# Building a nanobody interface on ribosomal protein uL24

The target is large ribosomal subunit protein uL24 from the PVC group of bacteria; the sequence may be one domain of it.

Target sequence: MAQAIKRKQEVVVISGAHKGKRGKVLSVKKNERVLIEGVNLITKYERKTQENPEGGSVERESSIHYSNVMSAEKFDAKQKK

Starting nanobody: QVQLVESGGGLVQAGGSLRLSCTASGYIDGLFLMAWYRQAPGKERELVAAIFSDGDDDYADSVKGRFTISRDNTKNTVSLQMDSLKPEDTAVYYCNARFDDDDTDYSYLFWGQGTQVTVSS

Computed backbone of the complex, before any changes:
């Protein structure tokens, strides 16, 4: 497991669909993945039925692999040349 | 399968204080974070404060030193003590709970219905 990424550390997504987004790490998951606050949010909508007339939605937050993130400190340092 | 109930919002003058409370009920296995978010009219919902299941906490810069998140002695209740309130703190405040699921690459999020906080100048 990469030891450069810790909970509460600010990171930048450096590749993939969320490239450029910043956020704090909420959890370090298995398989070298991290959950980043506010990144990769998906709402799953449950259909209304007679048994469940209100329906519902469940929001998910998908983890991102370490190779697609960098600490914000390191990222900002690279921007200075 | 989790329900979040907020309370404690209201109208207060600038410089005043409010205490918000949120209780999670139902199945809580996997709960690793409870948090307060807020959304002002015309703005995106923003994280205000979070408390992890191990008691660690974090705050938005705009509220550090003024707001305190804590867990009550009763399990699954978190509070947000808001001191030195400013008109800019006016928003709907939402309780949020996050659950970790070891079998997936996801966490699940549940939201309360929101409680209005209005700070008059």
């Amino acid at each position: 497991m990469a030891q450069a990424i810790k909970r509460k550390q600010e990171v930048v997504v450096i590749s993939g669909a969320h490239k450029g987004k910043r956020g704090k790490v909420l959890s370090v998951k298995k398989n070298e993945r991290v959950l980043i606050e506010g990144v990769n949010l998906i709402t799953k909508y449950e259909r209304k039925t007679q048994e469940n007339p209100e329906g519902g939605s469940v929001e998910r937050e998908s983890s991102i692999h370490y190779s697609n993130v960098m600490s914000a400190e390191k990222f900002d340092a690279k921007q200075k040349k | 399968q989790v329900q979040l109930v907020e309370s404690g919002g209201g109208l207060v003058q600038a410089g005043g204080s409010l205490r918000l409370s949120c209780t999670a009920s139902g199945y809580i296995d996997g709960l690793f974070l409870m948090a307060w978010y807020r959304q002002a009219p015309g703005k995106e919902r923003e994280l205000v404060a979070a408390i992890f299941s191990d008691g660690d906490d974090d705050y938005a810069d705009s509220v550090k030193g003024r707001f305190t998140i804590s867990r009550d002695n009763t399990k699954n209740t978190v509070s947000l003590q808001m001191d030195s309130l400013k008109p800019e703190d006016t928003a709907v405040y939402y309780c949020n709970a996050r659950f970790d699921d070891d079998d997936t690459d996801y966490s699940y999020l549940f939201w309360g219905q929101g409680t209005q906080v209005t700070v008059s100048s």

Every structure and every verdict on binding here is computed; none has been measured. Numbering runs sequentially along each chain.

## CDR3 and CDR2 among the target's basic residues

The first variant makes two changes in CDR3, T104->D and S107->A. Predicted binding is improved, so both are carried forward. T104 has little contact with the target's K29, whereas D104 forms a salt bridge with it and its side chain hydrogen-bonds to the backbone of K30. A107 keeps the backbone pairing with target E61 that S107 had. An acid suits this basic surface, but the two changes came together, so the gain can't be assigned to either.

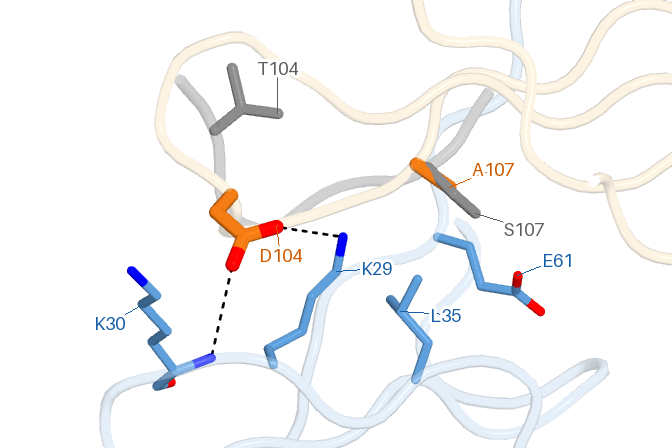
T104->D and S107->A with target residues K29, K30, L35 and E61; the old side chains are gray, the new ones orange and the target's residues blue. Only one of the repeated predictions is pictured each time, with dashes for its possible hydrogen bonds; the discussion ignores those that don't recur across predictions.

Next come D56->F in CDR2 and D105->F in CDR3. Predicted binding is reduced, and the running best stands. D56 forms salt bridges with target R7 and K8; F56 only packs against them. F105 gains packing on target R33 and keeps its backbone bonds to S63, while F52 nearby loses its packing on K8. The lost negative charge at position 56 is a likely contributor, since an aromatic ring cannot replace a salt bridge.

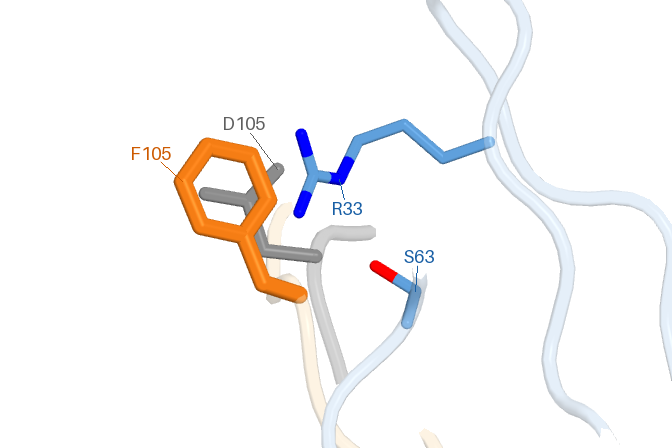
D105->F beside target residues R33 and S63.

## Around L26 and the E46 side

L33->I in CDR1 is paired with R98->H in CDR3. The modelled interaction becomes much weaker, and neither change is kept. In the running best, L33 packs on target L26, and R98 packs there too while forming a salt bridge with E61. The model finds no reliable placement for the variant, so its new contacts can't be read. Losing arginine's firm positive charge opposite E61 may matter, but the pair doesn't isolate it.

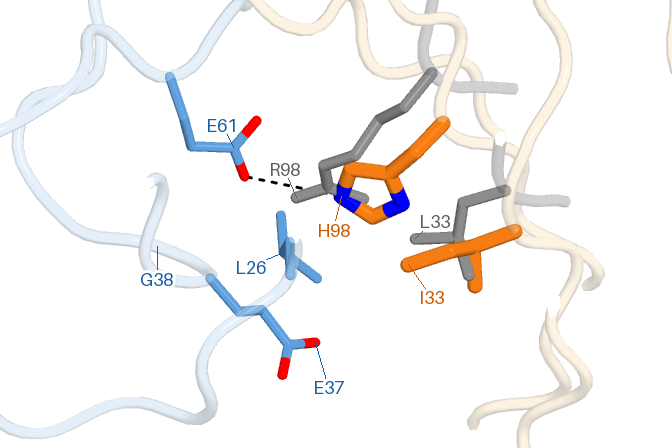
L33->I and R98->H near target residues L26, E37, G38 and E61.

L33->Y is then combined with Y108->R in CDR3. Predicted affinity is about the same, so the running best is retained. Y33 still packs on target L26. At 108, tyrosine's packing on R60 gives way to a salt bridge with E46 and packing on V58, and the backbone of D104 gains a hydrogen bond to K29. The gains and losses may roughly cancel.

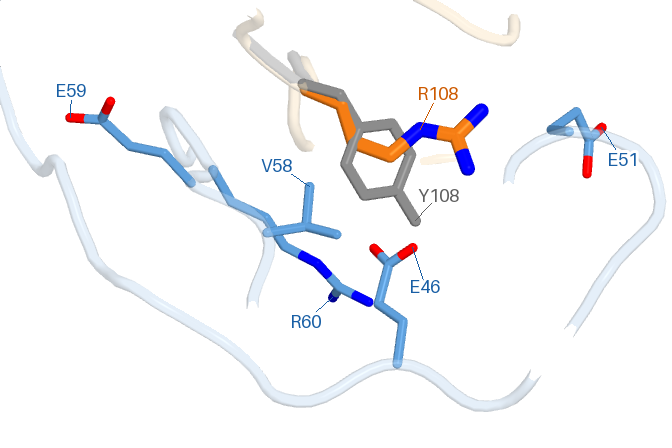
Y108->R near target residues E46, E51, V58, E59 and R60, with the old binder laid onto the new pose.

Two CDR2 changes follow, D57->R and Y59->K. Predicted binding is essentially unchanged, and neither is carried forward. Position 57 reaches target K8 through its backbone, and that bond survives. Position 59 has only marginal contact with K24 before and after. Both side chains probably contribute little here, which would explain why even reversing a charge has no clear effect.

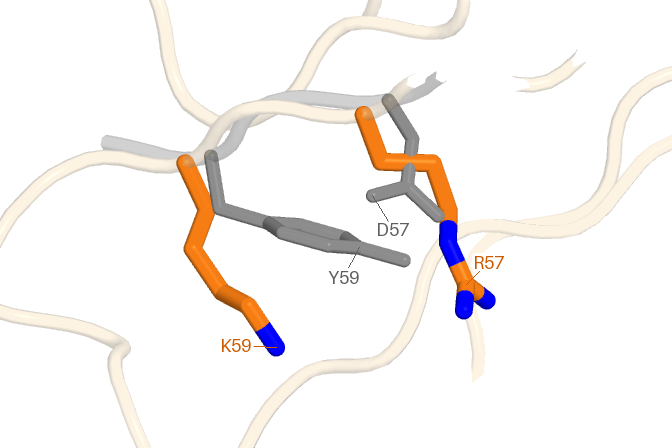
D57->R and Y59->K in CDR2, where no target residue is close enough to be drawn.

L33->M is tried with D58->W in CDR2. This too leaves the modelled interaction level with the running best, which stays in place. M33 keeps the packing on target L26. D58 packs on K8 and K24 and forms a salt bridge with K24; W58 keeps the packing but loses the salt bridge. The tryptophan's larger surface may compensate for the missing charge.

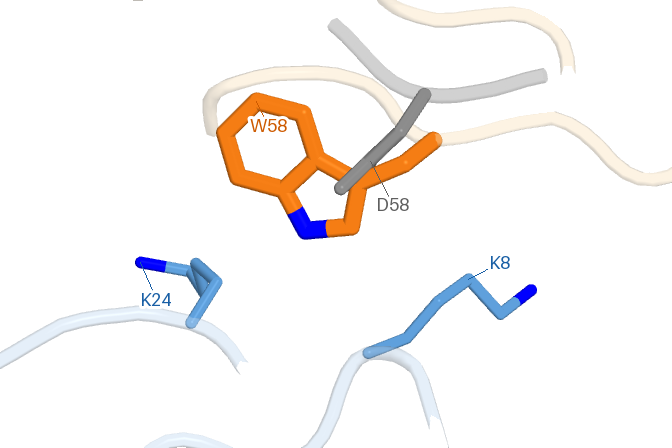
D58->W beside target residues K8 and K24.

## CDR3 from K29 to R60

D56->E in CDR2 comes with L109->I in CDR3. The modelled interaction gets weaker, and both changes are dropped. E56 preserves the salt bridges with target R7 and K8. I109 keeps its backbone pairing with E59 and its packing on E59, R60 and E61, but no longer packs on L41. New contacts from F32 to L26 and from the D104 backbone to K29 don't rescue the variant. The lost hydrophobic contact with L41 may explain part of the drop.

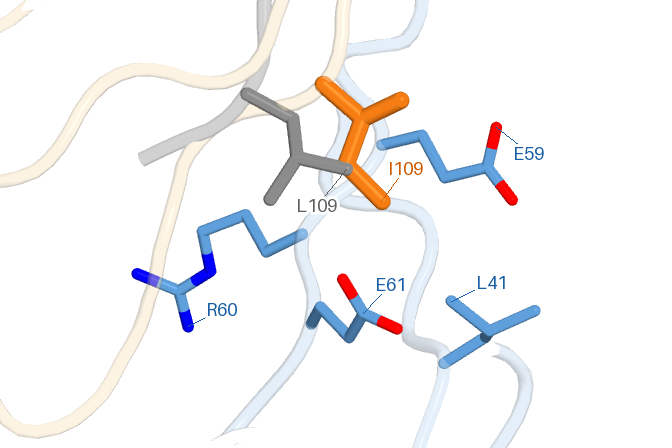
L109->I with target residues L41, E59, R60 and E61.

The same L109->I is next joined by Y106->H, also in CDR3. Predicted affinity is lower, and the running best is unaltered. Y106 packs on target R60 and S62 and hydrogen-bonds to R60. H106 keeps the packing but exchanges that bond for one to S62, while I109 again misses L41. Either loss could contribute, and the pair can't separate them.

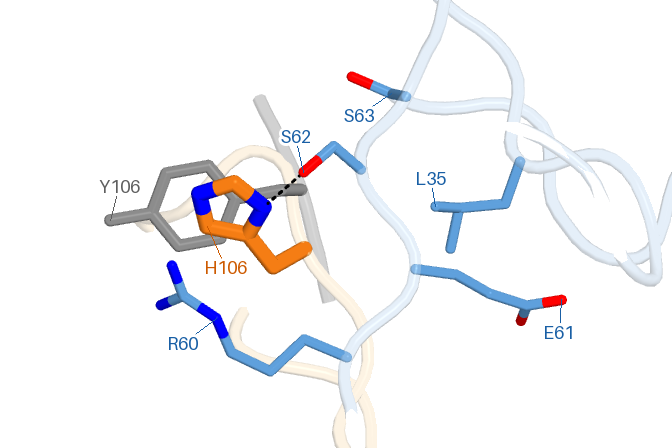
Y106->H near target residues L35, R60, E61, S62 and S63.

A single change, D104->G, removes one of the side chains introduced in the first variant. Predicted binding is unchanged, so D104 remains by default. The salt bridge with target K29 and the hydrogen bond to the backbone of K30 both disappear, leaving slight contact with K29. Those interactions apparently add little on balance, so they don't readily account for the first variant's gain.

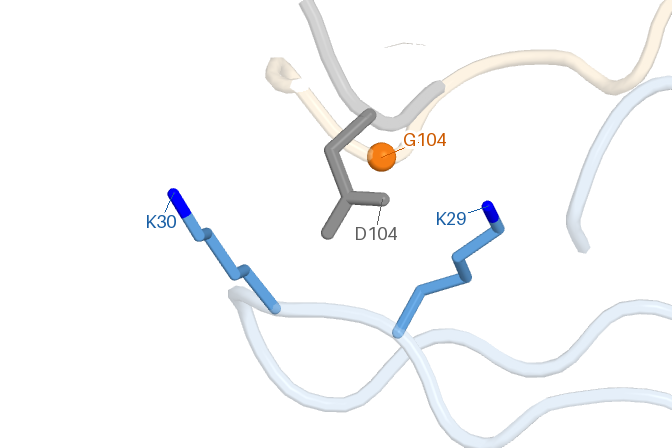
D104->G facing target residues K29 and K30.

D58->E in CDR2 accompanies Y106->R in CDR3. Predicted binding is reduced, and neither change is adopted. E58 retains its packing on target K8 and K24 and its salt bridge with K24. R106 still packs on R60 and S62, but loses tyrosine's hydrogen bond to R60 and sets two positive charges close together. L47, in the framework, also loses its packing on E37. Repulsion at R60 is a plausible reason for the decline.

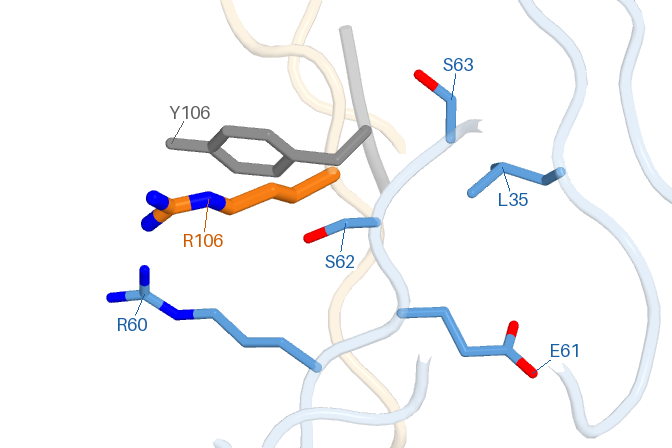
Y106->R near target residues L35, R60, E61, S62 and S63.

## The S63 edge, L26 and L41

D105->P is made alone in CDR3. The prediction barely moves, and the aspartate stays. Both residues bond to target S63 through their backbones, and the D105 side chain has no listed contact in the running best, which may be why proline is tolerated. The backbones of D101 and D104 gain hydrogen bonds to K29, without a clear benefit.

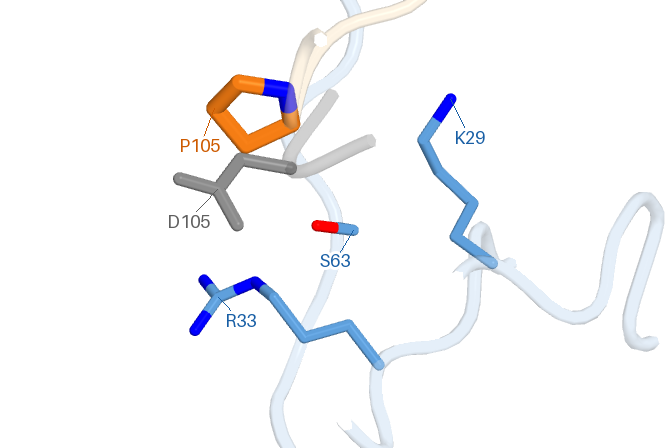
D105->P with target residues K29, R33 and S63.

L33->S now appears with R98->H. Predicted binding falls sharply, and the running best is kept. Here again the model gives no dependable pose, so the fate of the packing on target L26 and the salt bridge with E61 is unknown. Serine offers less hydrophobic surface to L26, and histidine is a weaker partner for an acid; either could hurt.

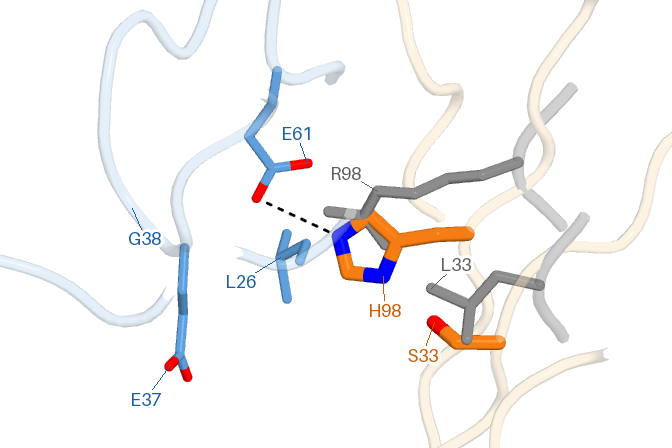
L33->S and R98->H near target residues L26, E37, G38 and E61.

D100->R and L109->W both fall in CDR3. The modelled interaction weakens greatly, and both are set aside. D100 forms a salt bridge with target K29, while L109 packs on L41, E59, R60 and E61 and pairs with E59 through its backbone. The variant's placement is too uncertain to show what replaces these contacts. Arginine near K29 risks repulsion, and tryptophan may be too bulky for leucine's place.

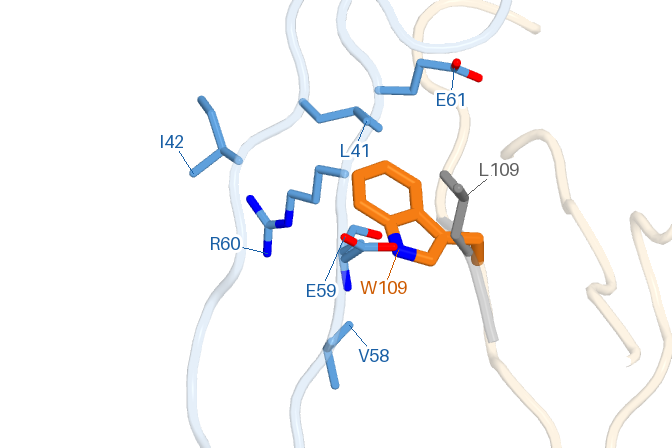
L109->W near target residues L41, I42, V58, E59, R60 and E61, with the variant laid onto the earlier design's pose.

## CDR3 facing E46, E51 and K29

D101->K is combined with Y108->R, both in CDR3. The modelled interaction gets stronger, and both changes join the running best. D101 has no lasting target contact, whereas K101 forms a salt bridge with target E51. R108 forms one with E46 and packs on E46 and V58, despite sitting near the like-charged R60. The D104 backbone also gains a hydrogen bond to K29. Two basic side chains meeting two acids is a reasonable explanation, though their shares remain unknown.

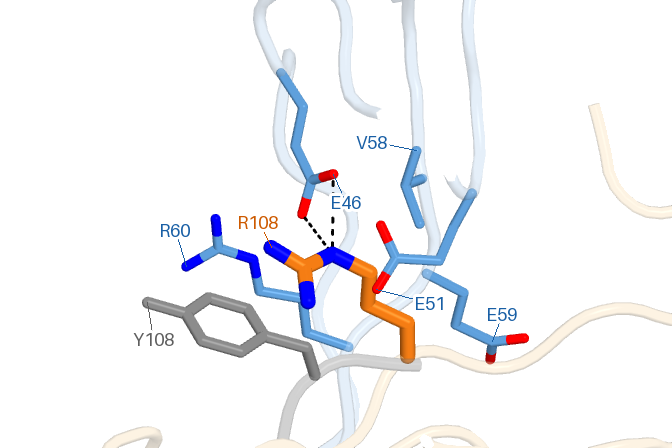
Y108->R with target residues E46, E51, V58, E59 and R60.

D100->S is tested alone on this new background. Predicted affinity is higher, and the serine is carried forward. The salt bridge with target K29 becomes a hydrogen bond to the same residue. Elsewhere, F32 in CDR1 gains packing on S27 and L35, and the backbone of K101 gains a hydrogen bond to K29. These added contacts may outweigh the lost charge pair.

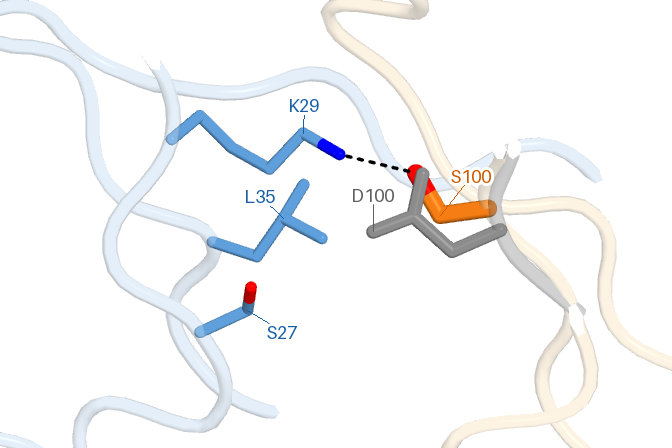
D100->S near target residues S27, K29 and L35.

## R98, D58 and R108 revisited

R98->Y is made with K101->N in CDR3. Predicted binding is reduced, so R98 and K101 remain. Y98 still packs on target L26 but lacks the salt bridge with E61. N101 keeps its backbone bond to K29 but loses the salt bridge with E51. Y106 no longer packs on S62, nor L109 on L41. Losing two charge pairs at once is a likely cause, though neither can be singled out.

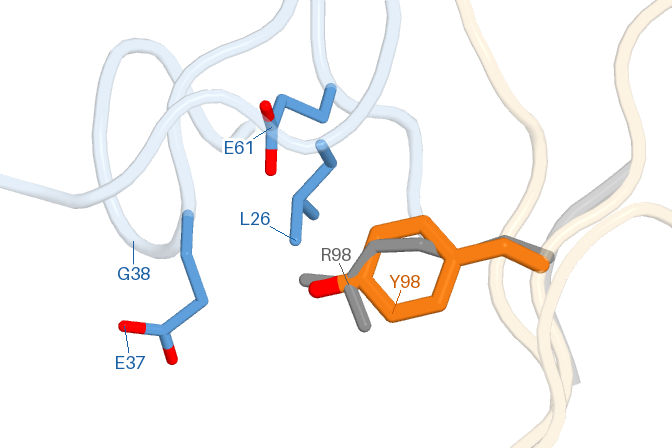
R98->Y near target residues L26, E37, G38 and E61.

D29->S in CDR1 is paired with D58->N in CDR2. Predicted affinity holds steady, and the running best is not replaced. Position 29 has no lasting target contact either way. N58 exchanges the salt bridge with target K24 for a hydrogen bond and loses packing on K8; F32 also loses its contact with S27. A polar bond to K24 may be enough here.

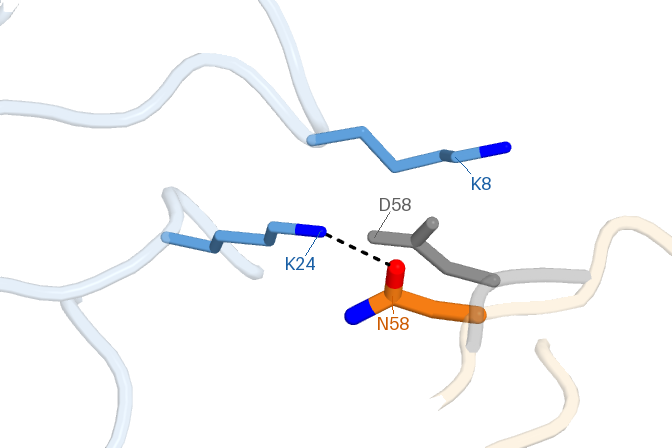
D58->N beside target residues K8 and K24.

R98->W and D104->Y come next, both in CDR3. The modelled interaction gets weaker, and neither change is retained. W98 packs on target L26 and E61 but cannot form arginine's salt bridge. Y104 keeps the backbone bond to K29. Farther away, F32 loses L26, D103 loses its salt bridge with K30, and Y106 loses S62. The missing charge at position 98 may contribute to the decline.

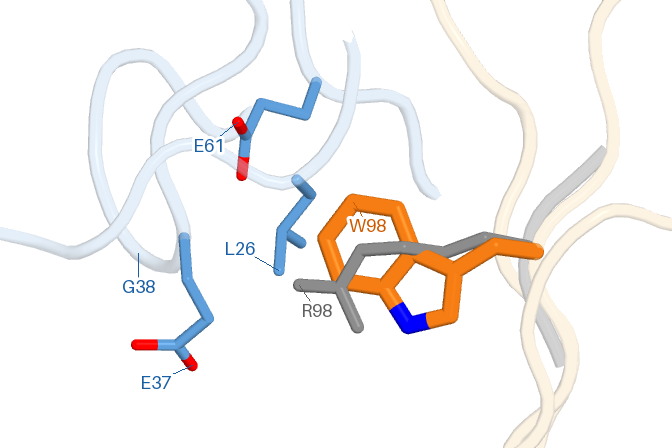
R98->W near target residues L26, E37, G38 and E61.

D104->S is combined with R108->Y. Predicted binding is reduced, leaving R108 and D104 in place. S104 preserves the backbone bond to target K29. Y108 hydrogen-bonds to E46 and packs on E46, V58 and R60, but gives up arginine's salt bridge with E46. F32 also loses its packing on S27 and L35. Losing the charge pair is a plausible cause, but the paired change leaves this open.

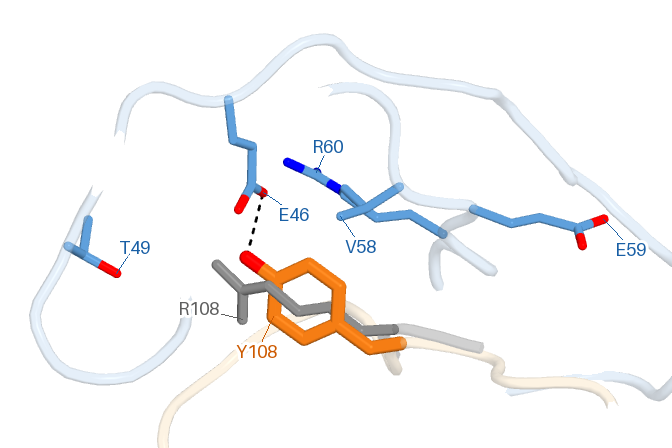
R108->Y with target residues E46, T49, V58, E59 and R60.

## The resulting interface

The overall best is the variant that introduced D100->S. It differs from the start by T104->D, S107->A, D101->K, Y108->R and D100->S. Its predicted binding is far better than the starting design's, with moderate confidence in the modelled interface.

Final nanobody: QVQLVESGGGLVQAGGSLRLSCTASGYIDGLFLMAWYRQAPGKERELVAAIFSDGDDDYADSVKGRFTISRDNTKNTVSLQMDSLKPEDTAVYYCNARFSKDDDDYARLFWGQGTQVTVSS

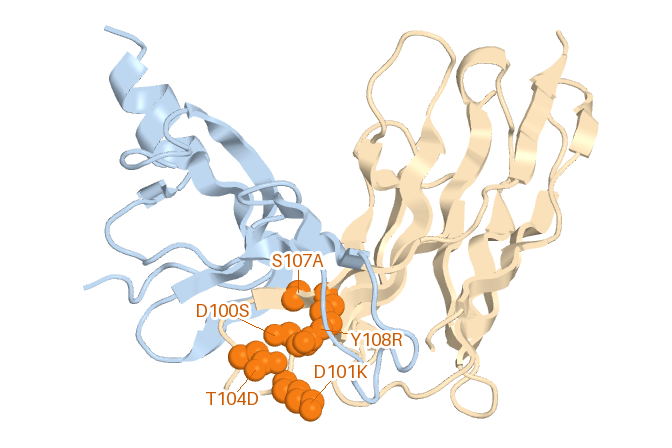
The whole final complex, with the target pale blue, the binder pale orange and the side chains that differ from the start shown as orange spheres.

## What this target wants from a binder

The predictions favor a binder that matches a surface of alternating charge around small hydrophobic patches. Near target L26, position 33 accepts leucine, methionine or tyrosine. R98 looks valuable for joining packing on L26 to a salt bridge with E61: histidine, tyrosine and tryptophan all accompany losses, though always with a second change.

In CDR2, an acid at 56 suits R7 and K8. Position 58 is more forgiving, and the side chains at 57 and 59 seem to matter little. In CDR3, leucine at 109 is favored for reaching L41; isoleucine and tryptophan appear only in weaker variants, again alongside other changes. Tyrosine at 106 is the safer choice beside R60.

Lysine at 101 and arginine at 108 suit the acids E51 and E46, with the evidence strongest for the two together. Serine at 100 has clearer support, having been tested alone. The side chains at 104 and 105 can vary in some settings, while backbone bonds to K29 and S63 persist.

The main things to avoid are losing the charge partners of R7, K8 and E61, shrinking the contact with L26, and adding positive charge beside K29 or R60 without an acid nearby to receive it.